Q: How does a small binder cover a helical surface where nonpolar side chains lie among charged ones, without burying a charge unpaired? The target is an LTXXQ motif family protein from Telmatospirillum siberiense.

Its sequence is: MLSADRAERRIRELHEKLGITQEQEGLWGTVAQTMRDNGKTFETSMADRSARLKDKNLTAVDDLKSFQVIADQHADGLKRLIPAFEELYAAMTPDQQKRADHVFGEHQRHAHMSHM

The starting 68-residue minibinder is: SLDLSKLSDEELKEFLRREMKSMKENADAVIDALFADFSDEEKEELKKYAHQAIEAVFFYPFFLYFSD

This is the structural model for those sequences.
Amino acid sequence: MLSADRAERRIRELHEKLGITQEQEGLWGTVAQTMRDNGKTFETSMADRSARLKDKNLTAVDDLKSFQVIADQHADGLKRLIPAFEELYAAMTPDQQKRADHVFGEHQRHAHMSHM
Amino acid sequence: SLDLSKLSDEELKEFLRREMKSMKENADAVIDALFADFSDEEKEELKKYAHQAIEAVFFYPFFLYFSD
Repeated sequence: MLSADRAERRIRELHEKLGITQEQEGLWGTVAQTMRDNGKTFETSMADRSARLKDKNLTAVDDLKSFQVIADQHADGLKRLIPAFEELYAAMTPDQQKRADHVFGEHQRHAHMSHM
Repeated sequence: SLDLSKLSDEELKEFLRREMKSMKENADAVIDALFADFSDEEKEELKKYAHQAIEAVFFYPFFLYFSD
């Protein structure tokens, strides 16, 4: 199963959970595309890091640099995601906003547990 | 050689867990080496913060790729 397919499955799930209306589809489309782009960037960087580890030439400095790249990309991704999500959120009803707050809060707590 | 798109959901989760563990272990080693003059308690506090930062970065792919 392709990673793009997993992202599309999640994007479809979130579309349903947030109750995205037809009038909101444009704003949602921008959020979804940013999520896809951020996911592809992370996937590429993790694959590159994994390949470097197998080459056994990864020094402590190289590993820190690889984390710096990933952390910088994460920050860049949030810089693009936040304005897109803010526009969508402002167009949401109070009930949709509560759903969005719950989805992010619930997942944030469970992401810690699901790693175990 | 590694094509993440070809992994199953469970294989991708395992890959992400391994990468996260690897980053945490390196952070510990770097902290021990670069902050050798700090107390053991200060180094453990630095390691906790580094681990939390790494976990925050990995939150995104888990959020994007997997359901609750």

A: It has to match both kinds of chemistry, here using two helices and their flanking loops. All structures and binding effects discussed are computed predictions, not measurements. Each mutant is compared with the parent, the best design so far, and substitutions always refer to the binder.

Q: What does L4→A/M23→Q do? Loop residue L4 rests on target E43, and M23 in helix 1 on target M46 and R49.

A: The modelled interaction gets weaker, and the mutant cannot be placed reliably. Lost nonpolar surface may be responsible, at either position.

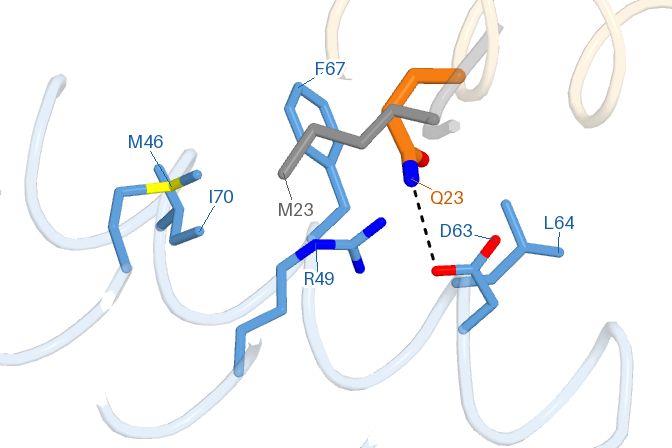
Binder M23→Q is shown near target M46, R49 and F67, with the old side chain gray, the new one orange and target residues blue. Here and below, any dashes link polar atoms that lie close in one sampled model; the text goes by what most predictions agree on, which may be fewer bonds.

Q: And L12→K/Y65→F? L12 in helix 1 touches target R6. Y65 in helix 2 touches target S3 and R6, with hydrogen bonds to R9 and the G39 backbone.

A: The pair is predicted to be deleterious, with no dependable binding geometry. Lysine may repel target R6, and phenylalanine lacks tyrosine's hydrogen-bonding hydroxyl.

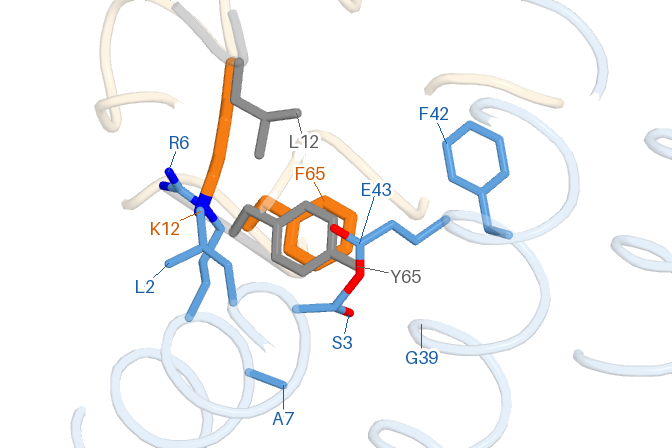
Binder L12→K/Y65→F appears with target S3, R6 and G39.

Q: What about F59→S, where a helix 2 ring lies against target H107, Q108 and A111?

A: The modelled interaction gets stronger, and this becomes the parent. Serine only grazes target H107. Binder S5 gains a backbone hydrogen bond to target M1, while contacts with target E13, K17 and E43 drop away. The contacts don't explain the gain, though a bulky ring may suit this fairly polar patch poorly.

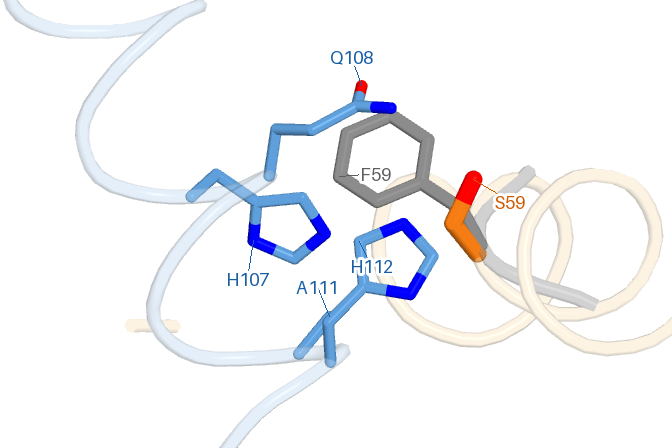
Binder F59→S is drawn beside target H107, Q108 and A111.

Q: How does L12→F/M23→F fare? These residues meet target R6 and R49, respectively.

A: It is predicted to be deleterious. F12 stays on target R6, and F23 adds target S66, F67 and I70. That broader packing leaves the setback unexplained.

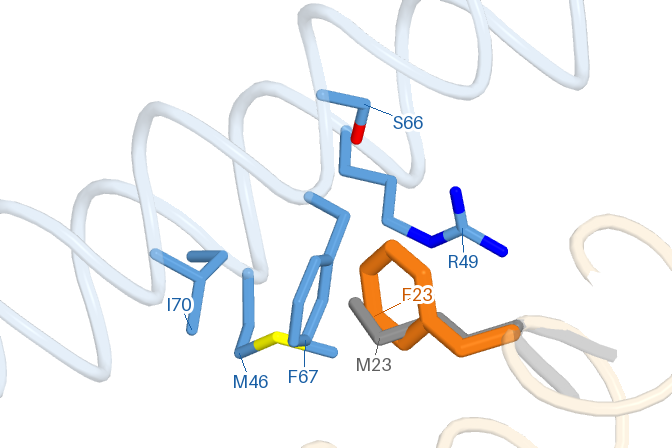
Binder M23→F is shown with target R49, S66, F67 and I70.

Q: And F62→L/L64→I in helix 2? F62 has no steady partner, while binder L64 sits against target A7 and M35.

A: The modelled interaction gets much weaker, and no trustworthy arrangement emerges. Isoleucine's branching near the backbone may fit badly, or F62 may support the binder's own shape.

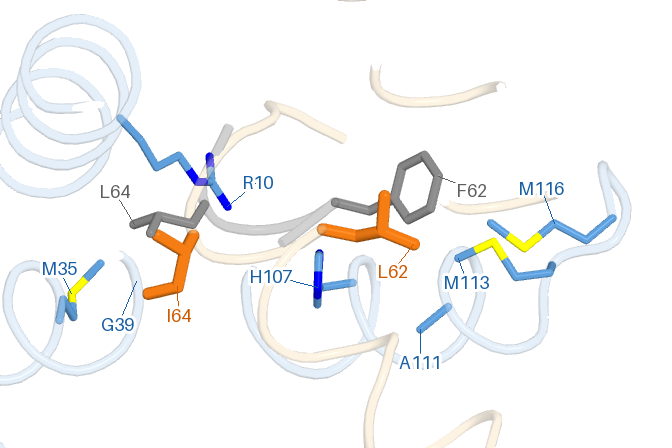
Binder F62→L/L64→I appears near target R10, M35 and H107.

Q: What if only F62 changes, as in F62→T?

A: This is predicted to be deleterious. Threonine brushes target H107, and binder S5 loses its bond to target M1. The ring may matter indirectly, perhaps by positioning its neighbours.

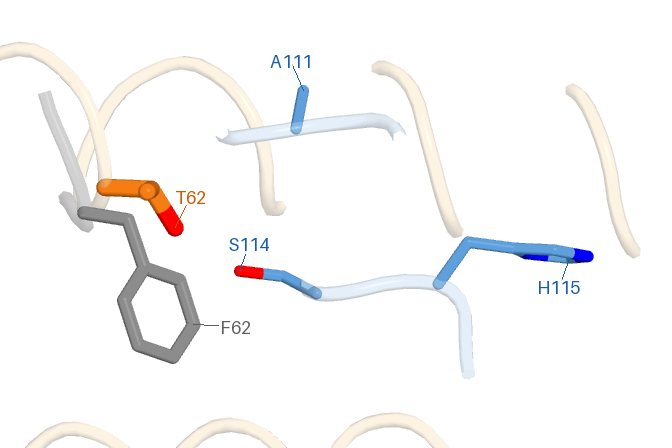
Binder F62→T is drawn with target A111, S114 and H115.

Q: What about S8→T, in the loop that skims target R6?

A: The prediction is neutral, so the parent stays. Threonine is just as peripheral. Elsewhere, binder D68 gains a salt bridge to target K17, and binder V57 leaves target F67.

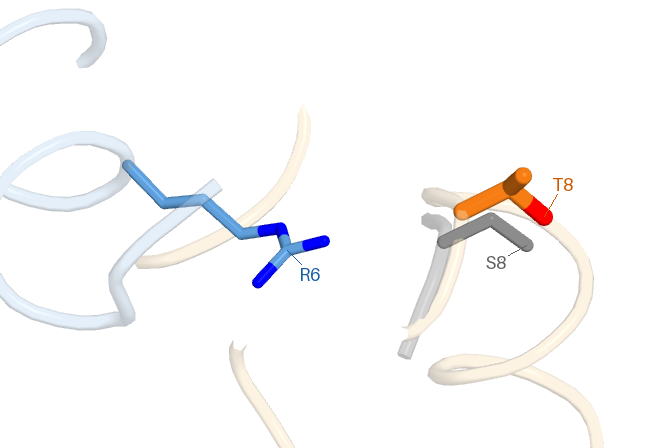
Binder S8→T is shown beside target R6.

Q: And S22→H/E55→Q? S22 in helix 1 hardly reaches target R49, and E55 in helix 2 has no consistent contact.

A: The modelled interaction is essentially unchanged, and neither is kept. H22 grazes target R49 and D63, while Q55 hydrogen-bonds to target H115. Such a bond may merely replace one with water.

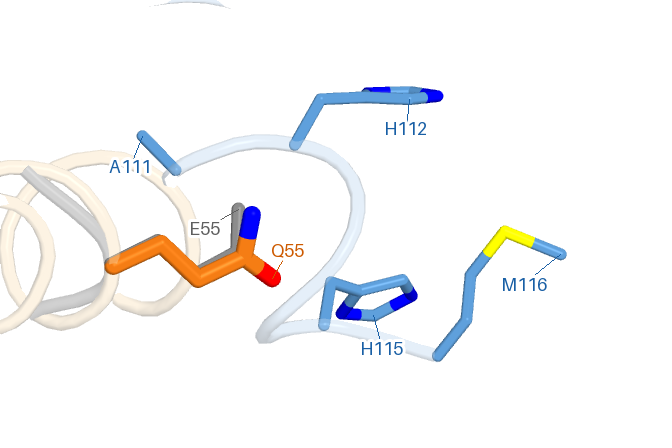
Binder E55→Q appears with target H112, H115 and M116.

Q: What does N26→S/A53→P do? N26 in helix 1 hydrogen-bonds to target D63, and A53 in helix 2 lightly touches target F67.

A: The pair is predicted to be beneficial and carries forward. S26 keeps the bond and also nestles against target A60 and L64, while P53 still only skims F67. The smaller serine may allow a closer fit, but proline could also reshape helix 2.

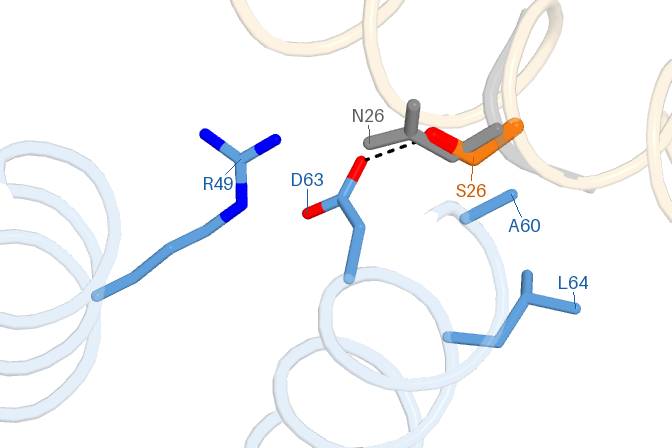
Binder N26→S is drawn with target A60, D63 and L64.

Q: How about E19→K/V57→A? E19 in helix 1 touches target M46 and forms a salt bridge with R49. V57 in helix 2 meets target F67, A71 and H74.

A: The modelled interaction gets far weaker. K19 keeps target M46 but loses the bridge, and A57 retains only target H74. Charge reversal and reduced packing could both contribute.

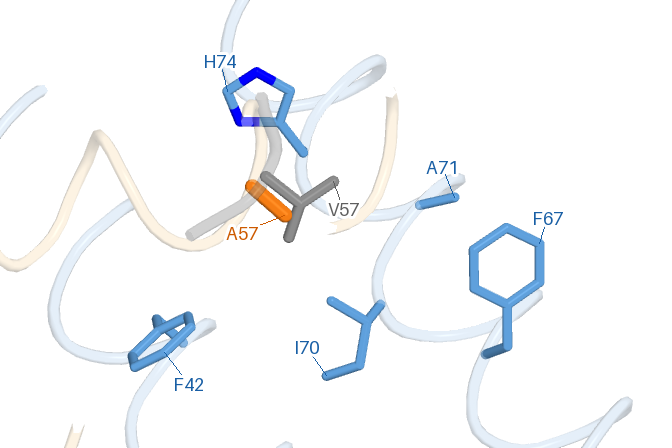
Binder V57→A is shown near target F67, A71 and H74.

Q: And E19→Q/E55→I/V57→T/D68→K? The first three start as described, while terminal D68 pairs with target R10 and touches H110.

A: This is predicted to be strongly deleterious. Q19 trades the salt bridge with target R49 for a hydrogen bond, I55 finds no partner, T57 keeps only target H74, and K68 loses target R10. Lost charge pairing and packing are plausible causes, though none is isolated.

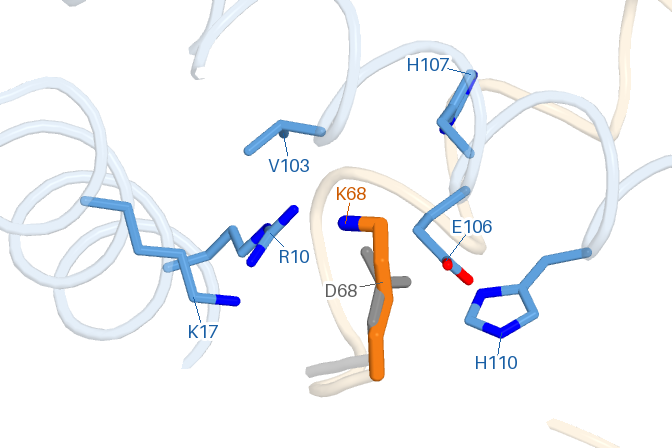
Binder D68→K appears with target R10, E106, H107 and H110.

Q: What about Y65→V alone, replacing the tyrosine that engages target S3, R6, R9 and G39?

A: A much weaker modelled interaction results. Valine reaches only target R6, and binder L64 loses target A7. A short, branched side chain probably cannot span this site.

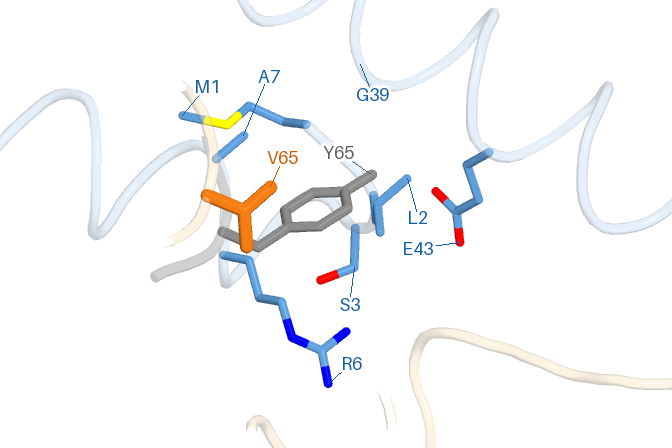
Binder Y65→V is drawn beside target S3, R6 and G39.

Q: And S22→Q/M23→F? In this parent, S22 hydrogen-bonds to target R49, and M23 lies on target R49 and F67.

A: The modelled interaction gets stronger, giving a new parent. Q22 only brushes target R49 and D63, while F23 covers both plus F67 and I70. The ring seems suited to this partly nonpolar patch, but it also appears in the deleterious L12→F/M23→F, so its context probably matters.

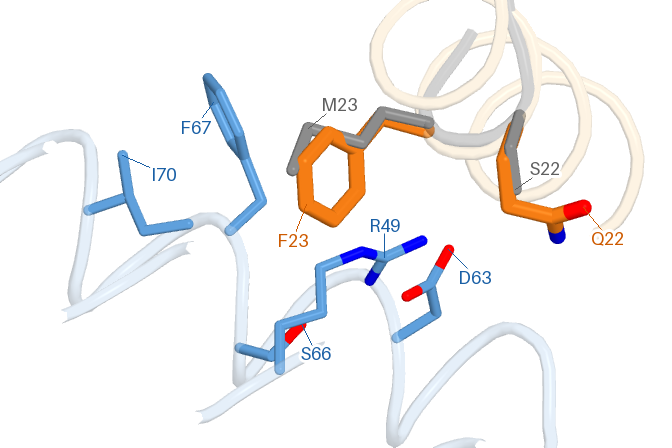
Binder S22→Q/M23→F is shown with target R49, D63, F67 and I70.

Q: How does Q52→E/Y65→L fare? Q52 in helix 2 has no stable contact, and Y65 has its usual partners.

A: It is predicted to be strongly deleterious. E52 remains unengaged, and L65 touches target L2 and R6 without the tyrosine's hydrogen bonds. Losing those may hurt here, though the added charge could too.

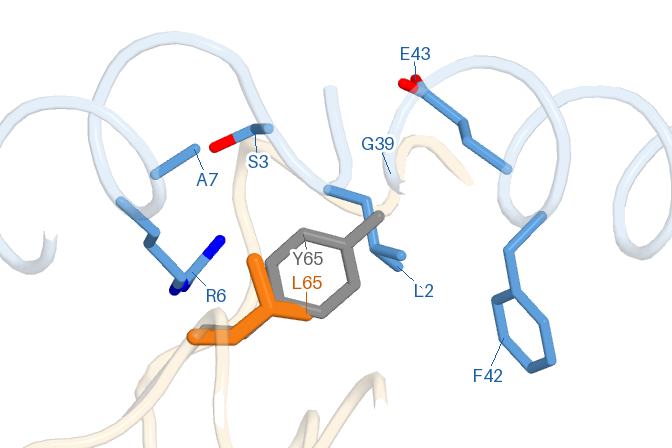
Binder Y65→L appears near target L2, R6 and G39.

Q: What of L12→F/A29→K/P61→A/Y65→L? In helix 1, L12 meets target R6 and A29 grazes target A60. In helix 2, P61 rests on target F42, and Y65 is as before.

A: The combination is predicted to be beneficial and becomes the parent. F12 spans target R6 and E43, K29 leans on target A60, A61 keeps target F42, and L65 settles on target G39. Binder L4 also gains target M46 and A47, though binder V57 and Y60 lose some contacts. Removing proline may let the helix seat leucine differently. Since F12 and L65 each occur in deleterious mutants, the credit belongs to the set.

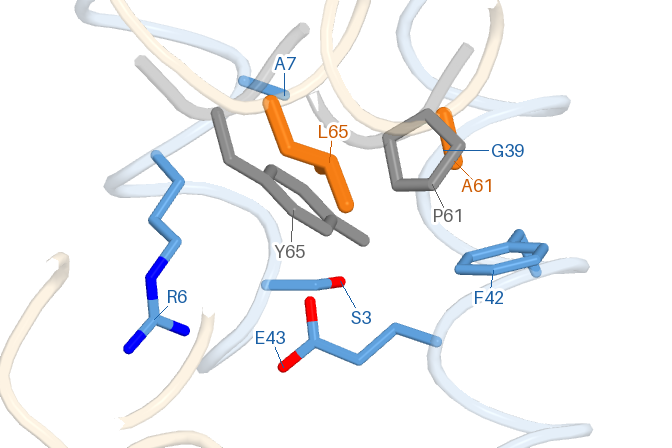
Binder P61→A/Y65→L is drawn with target G39, F42 and E43.

Q: And Q52→E/F66→L? Q52 still lacks a partner, and loop residue F66 has a backbone hydrogen bond with target R10.

A: The modelled interaction gets weaker. E52 makes no steady contact, and L66 loses the bond, only skimming target R6, R10 and H107. The ring may position the tail, but Q52→E cannot be ruled out.

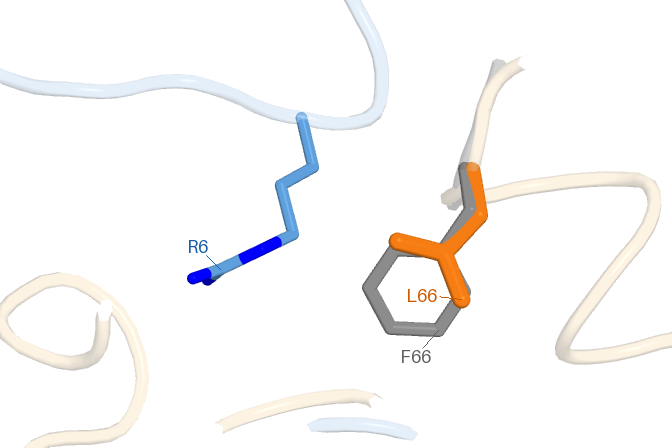
Binder F66→L is shown beside target R6.

Q: Which design comes out best overall?

A: The one carrying L12→F/S22→Q/M23→F/N26→S/A29→K/A53→P/F59→S/P61→A/Y65→L. Its modelled interaction is far stronger than the starting design's, and its interface is predicted with confidence.

Its sequence is: SLDLSKLSDEEFKEFLRREMKQFKESADKVIDALFADFSDEEKEELKKYAHQPIEAVFSYAFFLLFSD

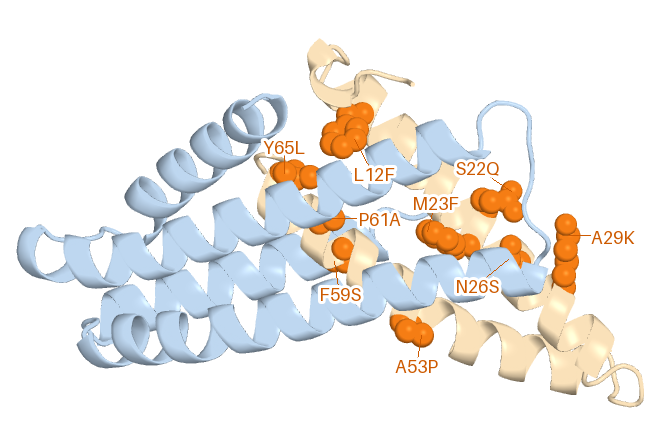
The whole complex shows the target in pale blue and the binder in pale orange, with side chains that differ from the start as orange spheres.

Q: So what does this target want from a binder?

A: The predictions favor a nonpolar centre. Binder F15, L16 and F58 cover the patch around target F42 and M46, binder F23, I54 and V57 surround target F67, and binder F63 and L64 reach target F104 and M35, respectively. Around that centre they favor acids facing the target's basic residues: binder D9 with R6 and R9, E19 with R49, and D68 with R10 and K17. Small polar side chains suit binder position 59, by target Q108, and apparently 26, by target D63.

They disfavor mutants that remove the charge at binder 19 while making 57 smaller or more polar, as well as those that replace F62 or carry Q52→E. At binder 65 they disfavor valine, and favor leucine over tyrosine only in the company of F12, K29 and A61.